# Designing a minibinder against a DUF5069 protein

The target is a DUF5069 domain-containing protein from Leptospirillum.

Target sequence: MAHDRSGGKVGTTEVPGAAPFRPRNGRLRAGGLPWLARMIDKGRAFRSGTLGDYAFPCSMDLDLLRYLGMEPEAFLALLDLCPQEQTLLETLGIESRPSSEKSLWAEVFEVRHARLLNELDKEEQDERIGNTK

Starting binder: QKELLKLMTRPQLFNYYYKIFKEYKKKGKSEEEFVAFLKKEMKKYKDSSKIRKVLKLLIAYAQRASRRGFWSPKGLQSQQ

The two are predicted to dock like this:
Amino acid sequence: MAHDRSGGKVGTTEVPGAAPFRPRNGRLRAGGLPWLARMIDKGRAFRSGTLGDYAFPCSMDLDLLRYLGMEPEAFLALLDLCPQEQTLLETLGIESRPSSEKSLWAEVFEVRHARLLNELDKEEQDERIGNTK
Amino acid sequence: QKELLKLMTRPQLFNYYYKIFKEYKKKGKSEEEFVAFLKKEMKKYKDSSKIRKVLKLLIAYAQRASRRGFWSPKGLQSQQ
């Protein structure tokens, strides 16, 4: 099962002087859906060759894509077509989906993946604390 | 089958026609042949603005991709 970030921090070598790719938080909502903002960021980085140690698609990406009814390659093609995120959300018809349907899916998703989401939150907090002056 | 497509959401419709695009590329068909197929589909679905909007999007994508090289299998193969 593919994780959001293959290889983890242990055993990877970062390029000196390069800013590491950091996708948006997995809990951040886009169009009322968790993970979508993060998946957009990872998909664009995949297309530009800047994904680093992250994986696309990971199991959480596949979970969201299944809900949307899309395969990863089709989603990437749609990203190429829609460089602006608002256009992408409109094209996907995300806002026209019933709010109750999205909320139910989101609740199940966040429970199913709670351990990963909590680990990502902690990692982001640790990195910010280390960088805060 | 025509009625089945009308039940699909926009992401499902985009995915459906994107898979056909992959088959056209696999068979060595041109971007122009794919666009011609999509225009034929536009006529078939005159009564569905949802399907027609997705088809217009894919026509625009195919024409842009041809001019910019986004049609290239090299770009798609990097996903593997």

Every structure and effect described here is a computed prediction, without experimental confirmation.

## Candidate 1: Pro11Ala/Tyr18Phe

The Pro11Ala/Tyr18Phe variant is predicted to bind far better than the starting design and becomes the incumbent, the best design so far. Both substitutions lie in the binder's helix 2. Pro11 touches target Leu68, Met70 and Leu92, whereas alanine retains only Met70. Phe18, like the tyrosine, rests against target Glu73, Ala74 and Ala77, and binder Arg64 gains contact with target Asp80. Alanine may suit the helix better, and phenylalanine may spare a hydroxyl from burial, but their contributions cannot be separated.

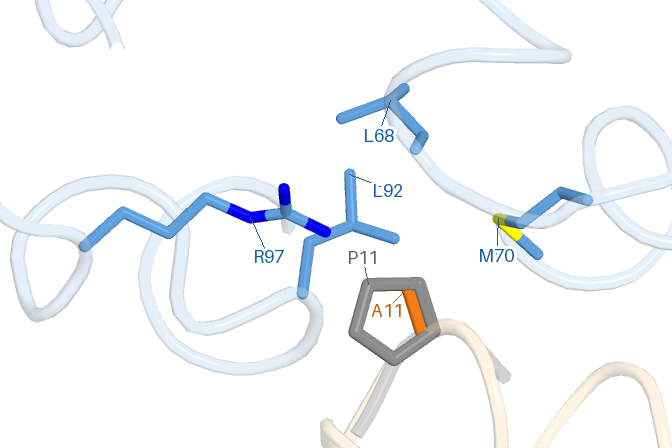
Pro11Ala beside target Leu68, Met70, Leu92 and Arg97, with the old side chain gray, the new one orange and target residues blue. Throughout, dashed lines are the polar contacts of just the one model drawn; only those that persist from model to model count as bonds in the text.

## Candidate 2: Leu57Met

The Leu57Met variant looks like a worse binder than the incumbent in the prediction and is set aside. In the binder's helix 4, Leu57 lies against target Leu81. Methionine keeps this contact and also reaches target Thr91, so the contacts alone do not explain the decline. Its greater flexibility may be a cost.

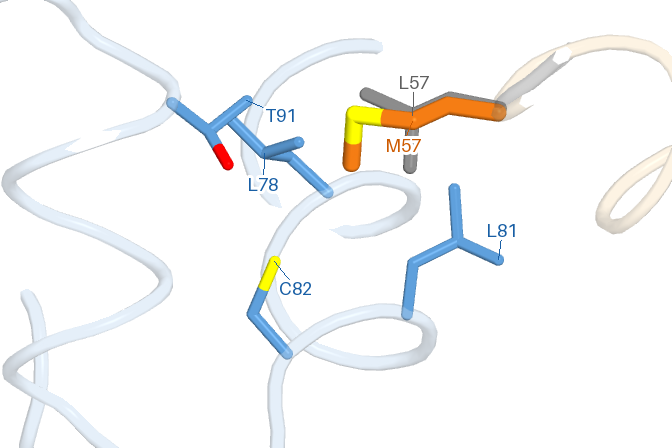
Leu57Met with target Leu78, Leu81, Cys82 and Thr91.

## Candidate 3: Leu57Glu

Leu57Glu, at the same site, strongly disfavors predicted binding and is rejected. The binder can no longer be placed reliably on the target. A carboxylate is probably costly beside nonpolar target Leu81, where leucine provides a hydrophobic partner.

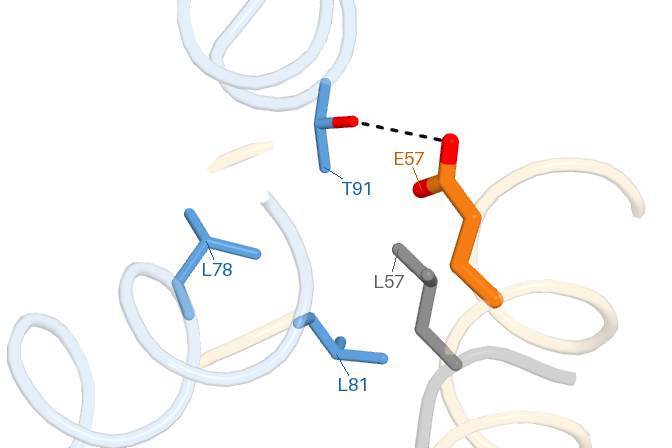
Leu57Glu with target Leu78, Leu81 and Thr91.

## Candidate 4: Gln63Arg

The computed effect of Gln63Arg on binding is an improvement, and this candidate becomes the incumbent. Neither side chain at this helix 4 position touches the target consistently, so the contacts leave the gain unexplained.

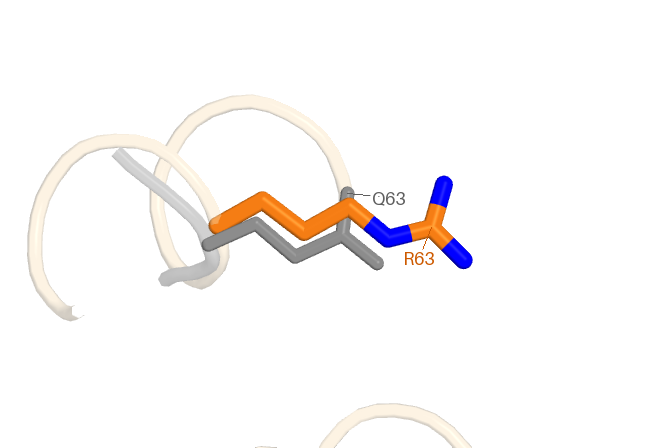
Gln63Arg, with no target residue near enough to be drawn.

## Candidate 5: Phe18Val

Against the incumbent, the Phe18Val variant is predicted to bind far worse, and Phe18 stays. Its ring covers target Glu73, Ala74 and Ala77, while valine yields no dependable model of the complex. Small alanines leave room for a large partner, and valine is probably too short to fill it.

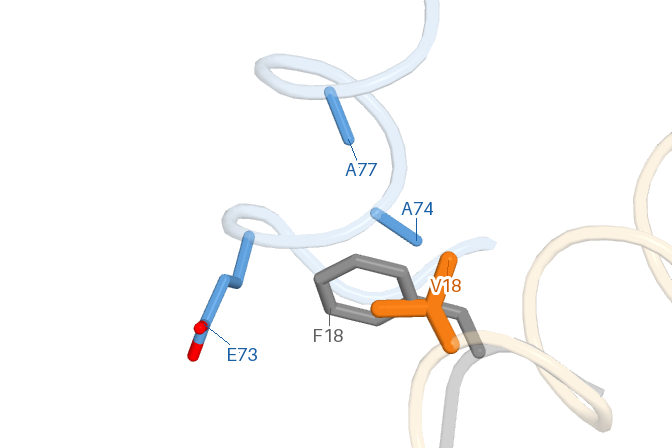
Phe18Val with target Glu73, Ala74 and Ala77.

## Candidate 6: Ala11Gly/Lys22Ala/Arg64Glu

The Ala11Gly/Lys22Ala/Arg64Glu variant looks like a far worse binder in the model and is discarded. Ala11 contacts target Met70, but glycine only grazes that area. Ala22, in helix 2, loses the lysine's salt bridges to target Glu71 and Glu73. Glu64, in helix 4, loses the arginine's contact with target Asp80, which may repel it. New contacts from binder Arg10, Gln12 and Asn15 do not compensate, and no single substitution can be blamed.

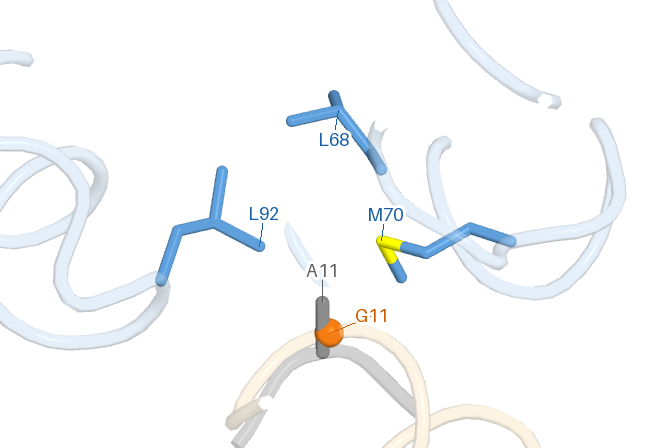
Ala11Gly with target Leu68, Met70 and Leu92.

## Candidate 7: Arg64Lys

Arg64Lys has a neutral influence on predicted binding, so the incumbent stands. Both side chains meet target Asp80, suggesting that either long, positive residue serves beside this acid.

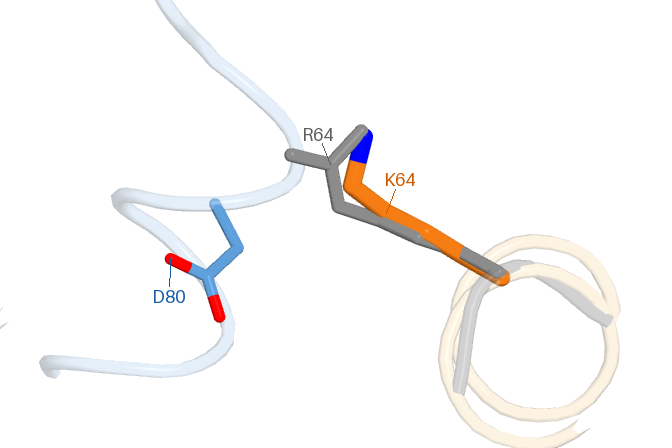
Arg64Lys with target Asp80.

## Candidate 8: Arg10Phe/Arg64Tyr/Phe70Met

The modelled effect of Arg10Phe/Arg64Tyr/Phe70Met is a reduction in binding, and none of the three is kept. In helix 2, Arg10 hydrogen-bonds to the backbone of target Glu90 and touches target Gly93; phenylalanine instead meets target Thr91. Tyr64 still contacts target Asp80, and binder loop position 70 only brushes target Arg47 with either side chain.

Elsewhere, binder Tyr61 gains a hydrogen bond to target Arg47, but binder Phe14 loses target Leu81 and binder Lys22 loses its bridge to target Glu71. The cost may lie in this wider rearrangement.

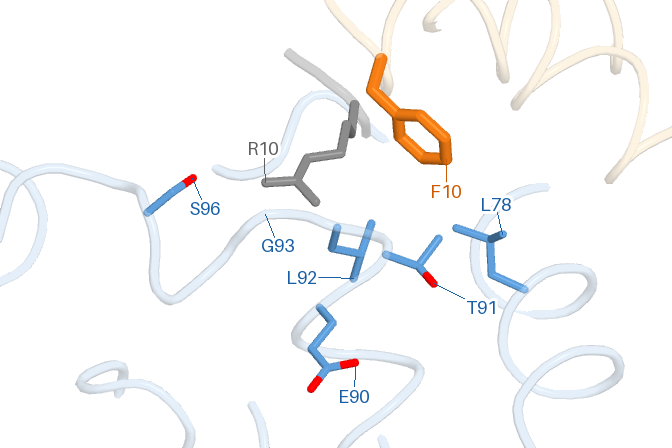
Arg10Phe with target Leu78, Glu90, Thr91, Leu92, Gly93 and Ser96.

## Candidate 9: Lys2Gln/Arg10Gly/Ala60Glu

The Lys2Gln/Arg10Gly/Ala60Glu variant is predicted to bind better and becomes the incumbent. Position 2, in helix 1, has no lasting target contact before or after. Gly10 gives up the arginine's hydrogen bond and only skims target Thr91, Leu92 and Gly93. In helix 4, Glu60 rests against target Leu81, which alanine scarcely reaches.

Binder Ala11 now contacts target Leu68 and Leu92 and forms a backbone-to-backbone hydrogen bond with the latter. Removing the bulky arginine may let the backbones approach, although the gain belongs to the three substitutions together.

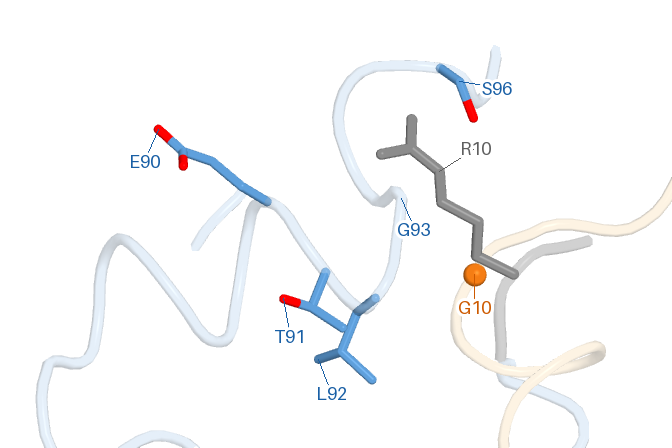
Arg10Gly with target Glu90, Thr91, Leu92, Gly93 and Ser96.

## Candidate 10: Lys53Tyr

The Lys53Tyr variant looks neither better nor worse in predicted binding and is not adopted. Lys53, in helix 4, lightly touches target Glu90 and Thr91, while tyrosine settles against Thr91. Binder Arg68 also comes near the like charge of target Arg47, possibly offsetting any benefit.

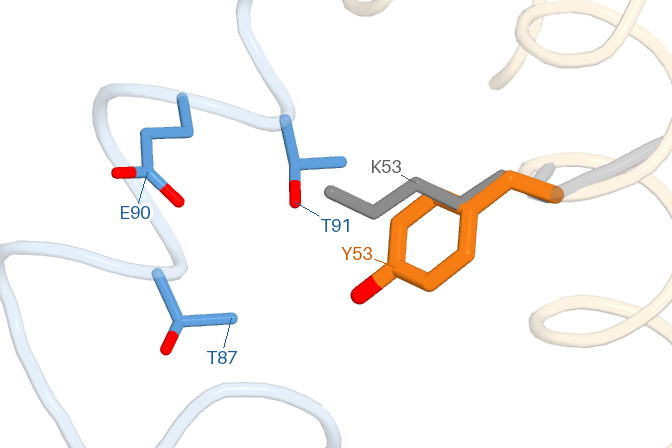
Lys53Tyr with target Thr87, Glu90 and Thr91.

## Candidate 11: Asn15Gln/Lys22Leu

Asn15Gln/Lys22Leu, within helix 2, has a neutral influence on computed binding and is not carried forward. Asn15 hydrogen-bonds to the backbone of target Gly69 and Glu71; glutamine keeps only the Glu71 bond but still lies along this loop, including Met70. Leu22 forfeits the salt bridges to target Glu71 and Glu73, and binder Lys19 loses contact with Glu71. The bridges seem dispensable, perhaps because water competes for these charges.

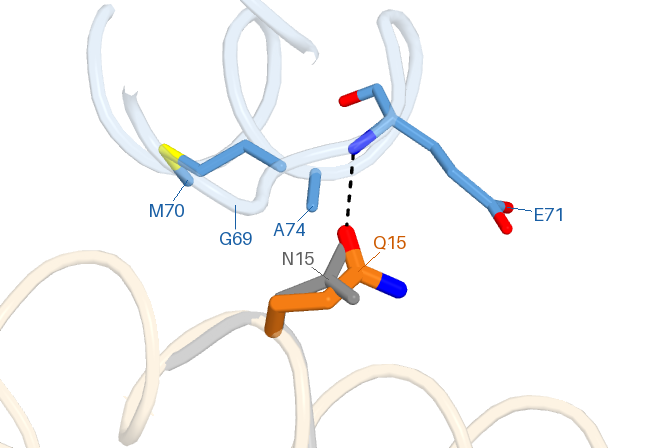
Asn15Gln with target Gly69, Met70, Glu71 and Ala74.

## Candidate 12: Lys22His/Tyr61Met

The predicted effect of Lys22His/Tyr61Met on binding is neutral, leaving the incumbent in place. His22 loses the salt bridges and only grazes target Glu73. In helix 4, Tyr61 contacts target Ala77 and Leu81, whereas methionine keeps just Leu81. That hydrophobic contact may be sufficient without a ring.

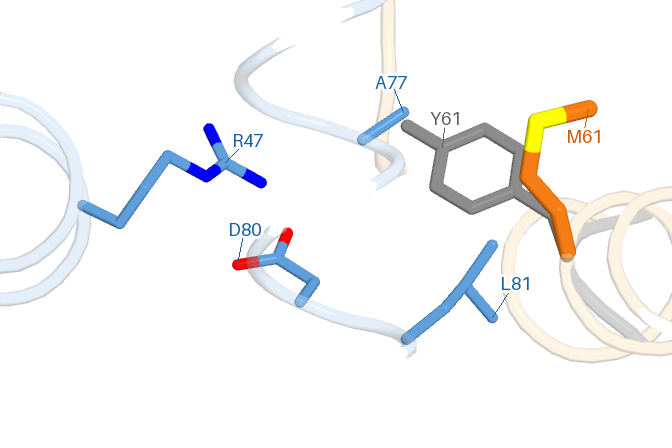
Tyr61Met with target Arg47, Ala77, Asp80 and Leu81.

## Candidate 13: Ala11Leu/Tyr61Lys

Compared with the incumbent, the Ala11Leu/Tyr61Lys variant is expected to bind far worse and is rejected. No reliable bound arrangement emerges. Leucine may crowd the niche that Ala11 occupies among target Leu68, Met70 and Leu92, while lysine brings a charge to where Tyr61 covers nonpolar target Ala77 and Leu81. Either or both could be responsible.

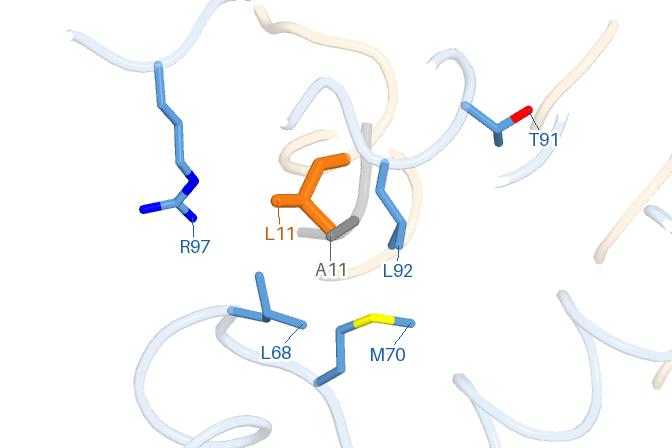
Ala11Leu with target Leu68, Met70, Thr91, Leu92 and Arg97.

## Candidate 14: Phe14Val

The Phe14Val variant looks like a worse binder in the prediction, so Phe14 remains. From helix 2, its ring spans target Met70, Ala74, Ala77, Leu78 and Leu81. Valine reaches only Met70 and Leu78, probably leaving the hydrophobic patch underfilled despite a new contact between binder Leu57 and target Thr91.

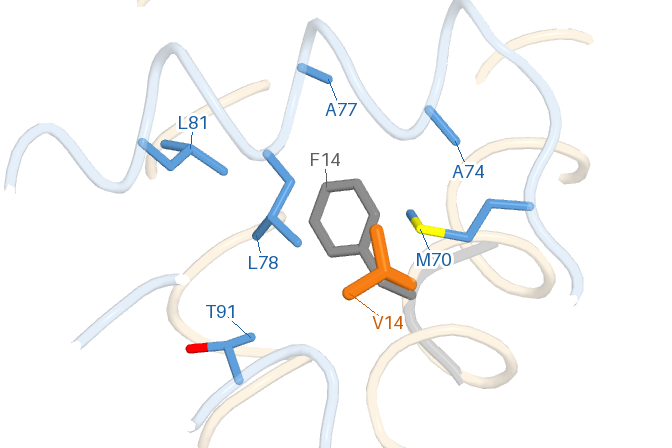
Phe14Val with target Met70, Ala74, Ala77, Leu78, Leu81 and Thr91.

## Candidate 15: Lys53Gln

Lys53Gln has a neutral influence on modelled binding and is not kept. The lysine's faint contacts with target Glu90 and Thr91 disappear, and binder Arg68 again nears target Arg47. With lysine, tyrosine and glutamine faring alike, this position appears to contribute little.

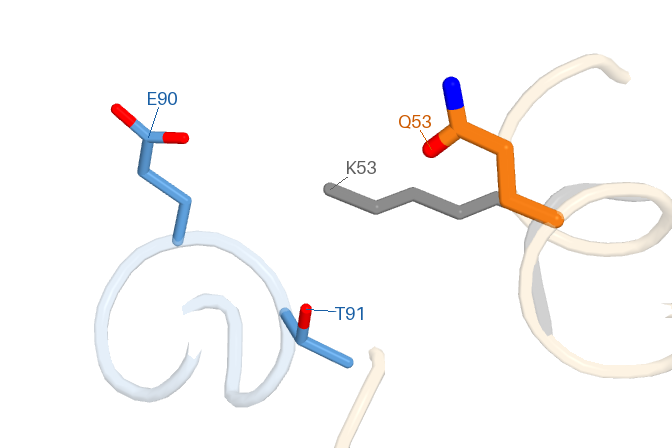
Lys53Gln with target Glu90 and Thr91.

## Candidate 16: Lys22Arg

The computed effect of Lys22Arg on binding is neutral, and the incumbent is retained. Arginine preserves the salt bridges to target Glu71 and Glu73, as befits an exchange of like charges. Binder Arg64 adds a contact with target Leu81 without evident benefit.

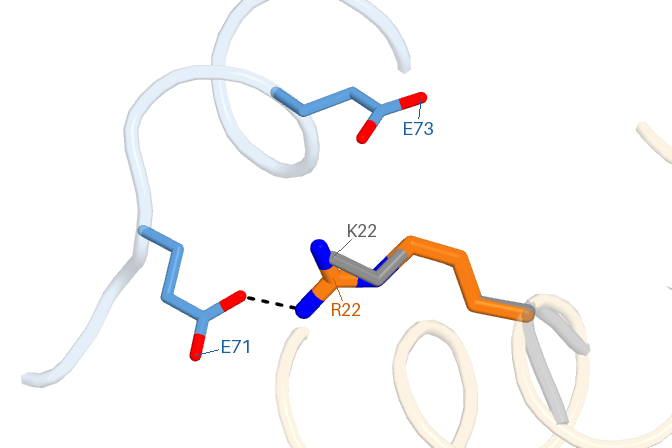
Lys22Arg with target Glu71 and Glu73.

## Candidate 17: Phe14Gln/Arg64Thr

The Phe14Gln/Arg64Thr variant is predicted to bind far worse than the incumbent and is discarded. The binder's placement becomes uncertain. Glutamine offers a polar amide to the hydrophobic patch that Phe14 covers, and threonine is probably too short to reproduce Arg64's hydrogen bond to the backbone of target Asp80. The valine result makes position 14 a plausible cause, but this pair does not isolate it.

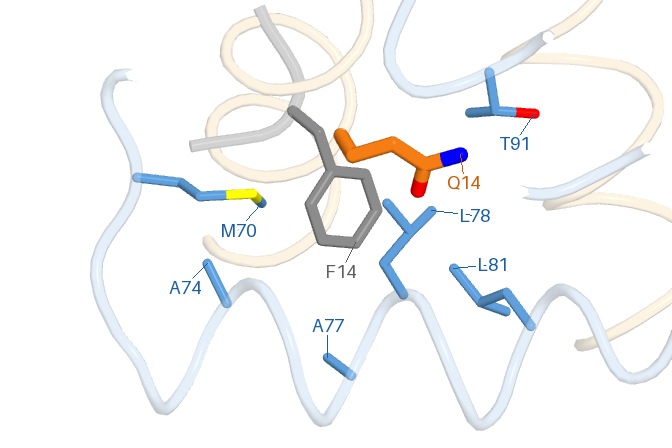
Phe14Gln with target Met70, Ala74, Ala77, Leu78, Leu81 and Thr91.

## The final design

Candidate 9 is the best overall, carrying Lys2Gln/Arg10Gly/Pro11Ala/Tyr18Phe/Ala60Glu/Gln63Arg. It is predicted to bind far better than the starting design, with a confidently modelled interface.

Final binder: QQELLKLMTGAQLFNYYFKIFKEYKKKGKSEEEFVAFLKKEMKKYKDSSKIRKVLKLLIEYARRASRRGFWSPKGLQSQQ

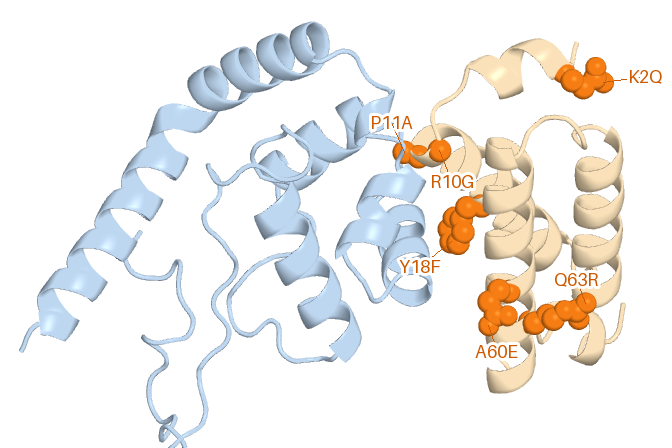
The final complex, with the target pale blue, the binder pale orange and side chains that differ from the start as orange spheres.

## What the target asks of a binder

The predictions favor hydrophobic coverage of target Met70, Ala74, Ala77, Leu78 and Leu81 by binder helices 2 and 4. Phenylalanine suits binder positions 14 and 18, leucine suits 57, and tyrosine or possibly methionine suits 61. Small residues at 10 and 11, glycine and alanine, accompany a backbone hydrogen bond to target Leu92.

Around this core, the predictions support an amide at binder position 15 facing the target's Gly69–Glu71 backbone, and arginine or lysine at 64 beside target Asp80. Arginine at 63 helps for unexplained reasons, while Gln2 and Glu60 are supported only alongside Gly10. Positions 22 and 53 tolerate varied side chains.

The predictions disfavor valine at binder positions 14 and 18 and methionine or, especially, glutamate at 57. On the weaker evidence of combined substitutions, they also caution against glycine or leucine at 11, glutamine at 14, lysine at 61 and glutamate at 64.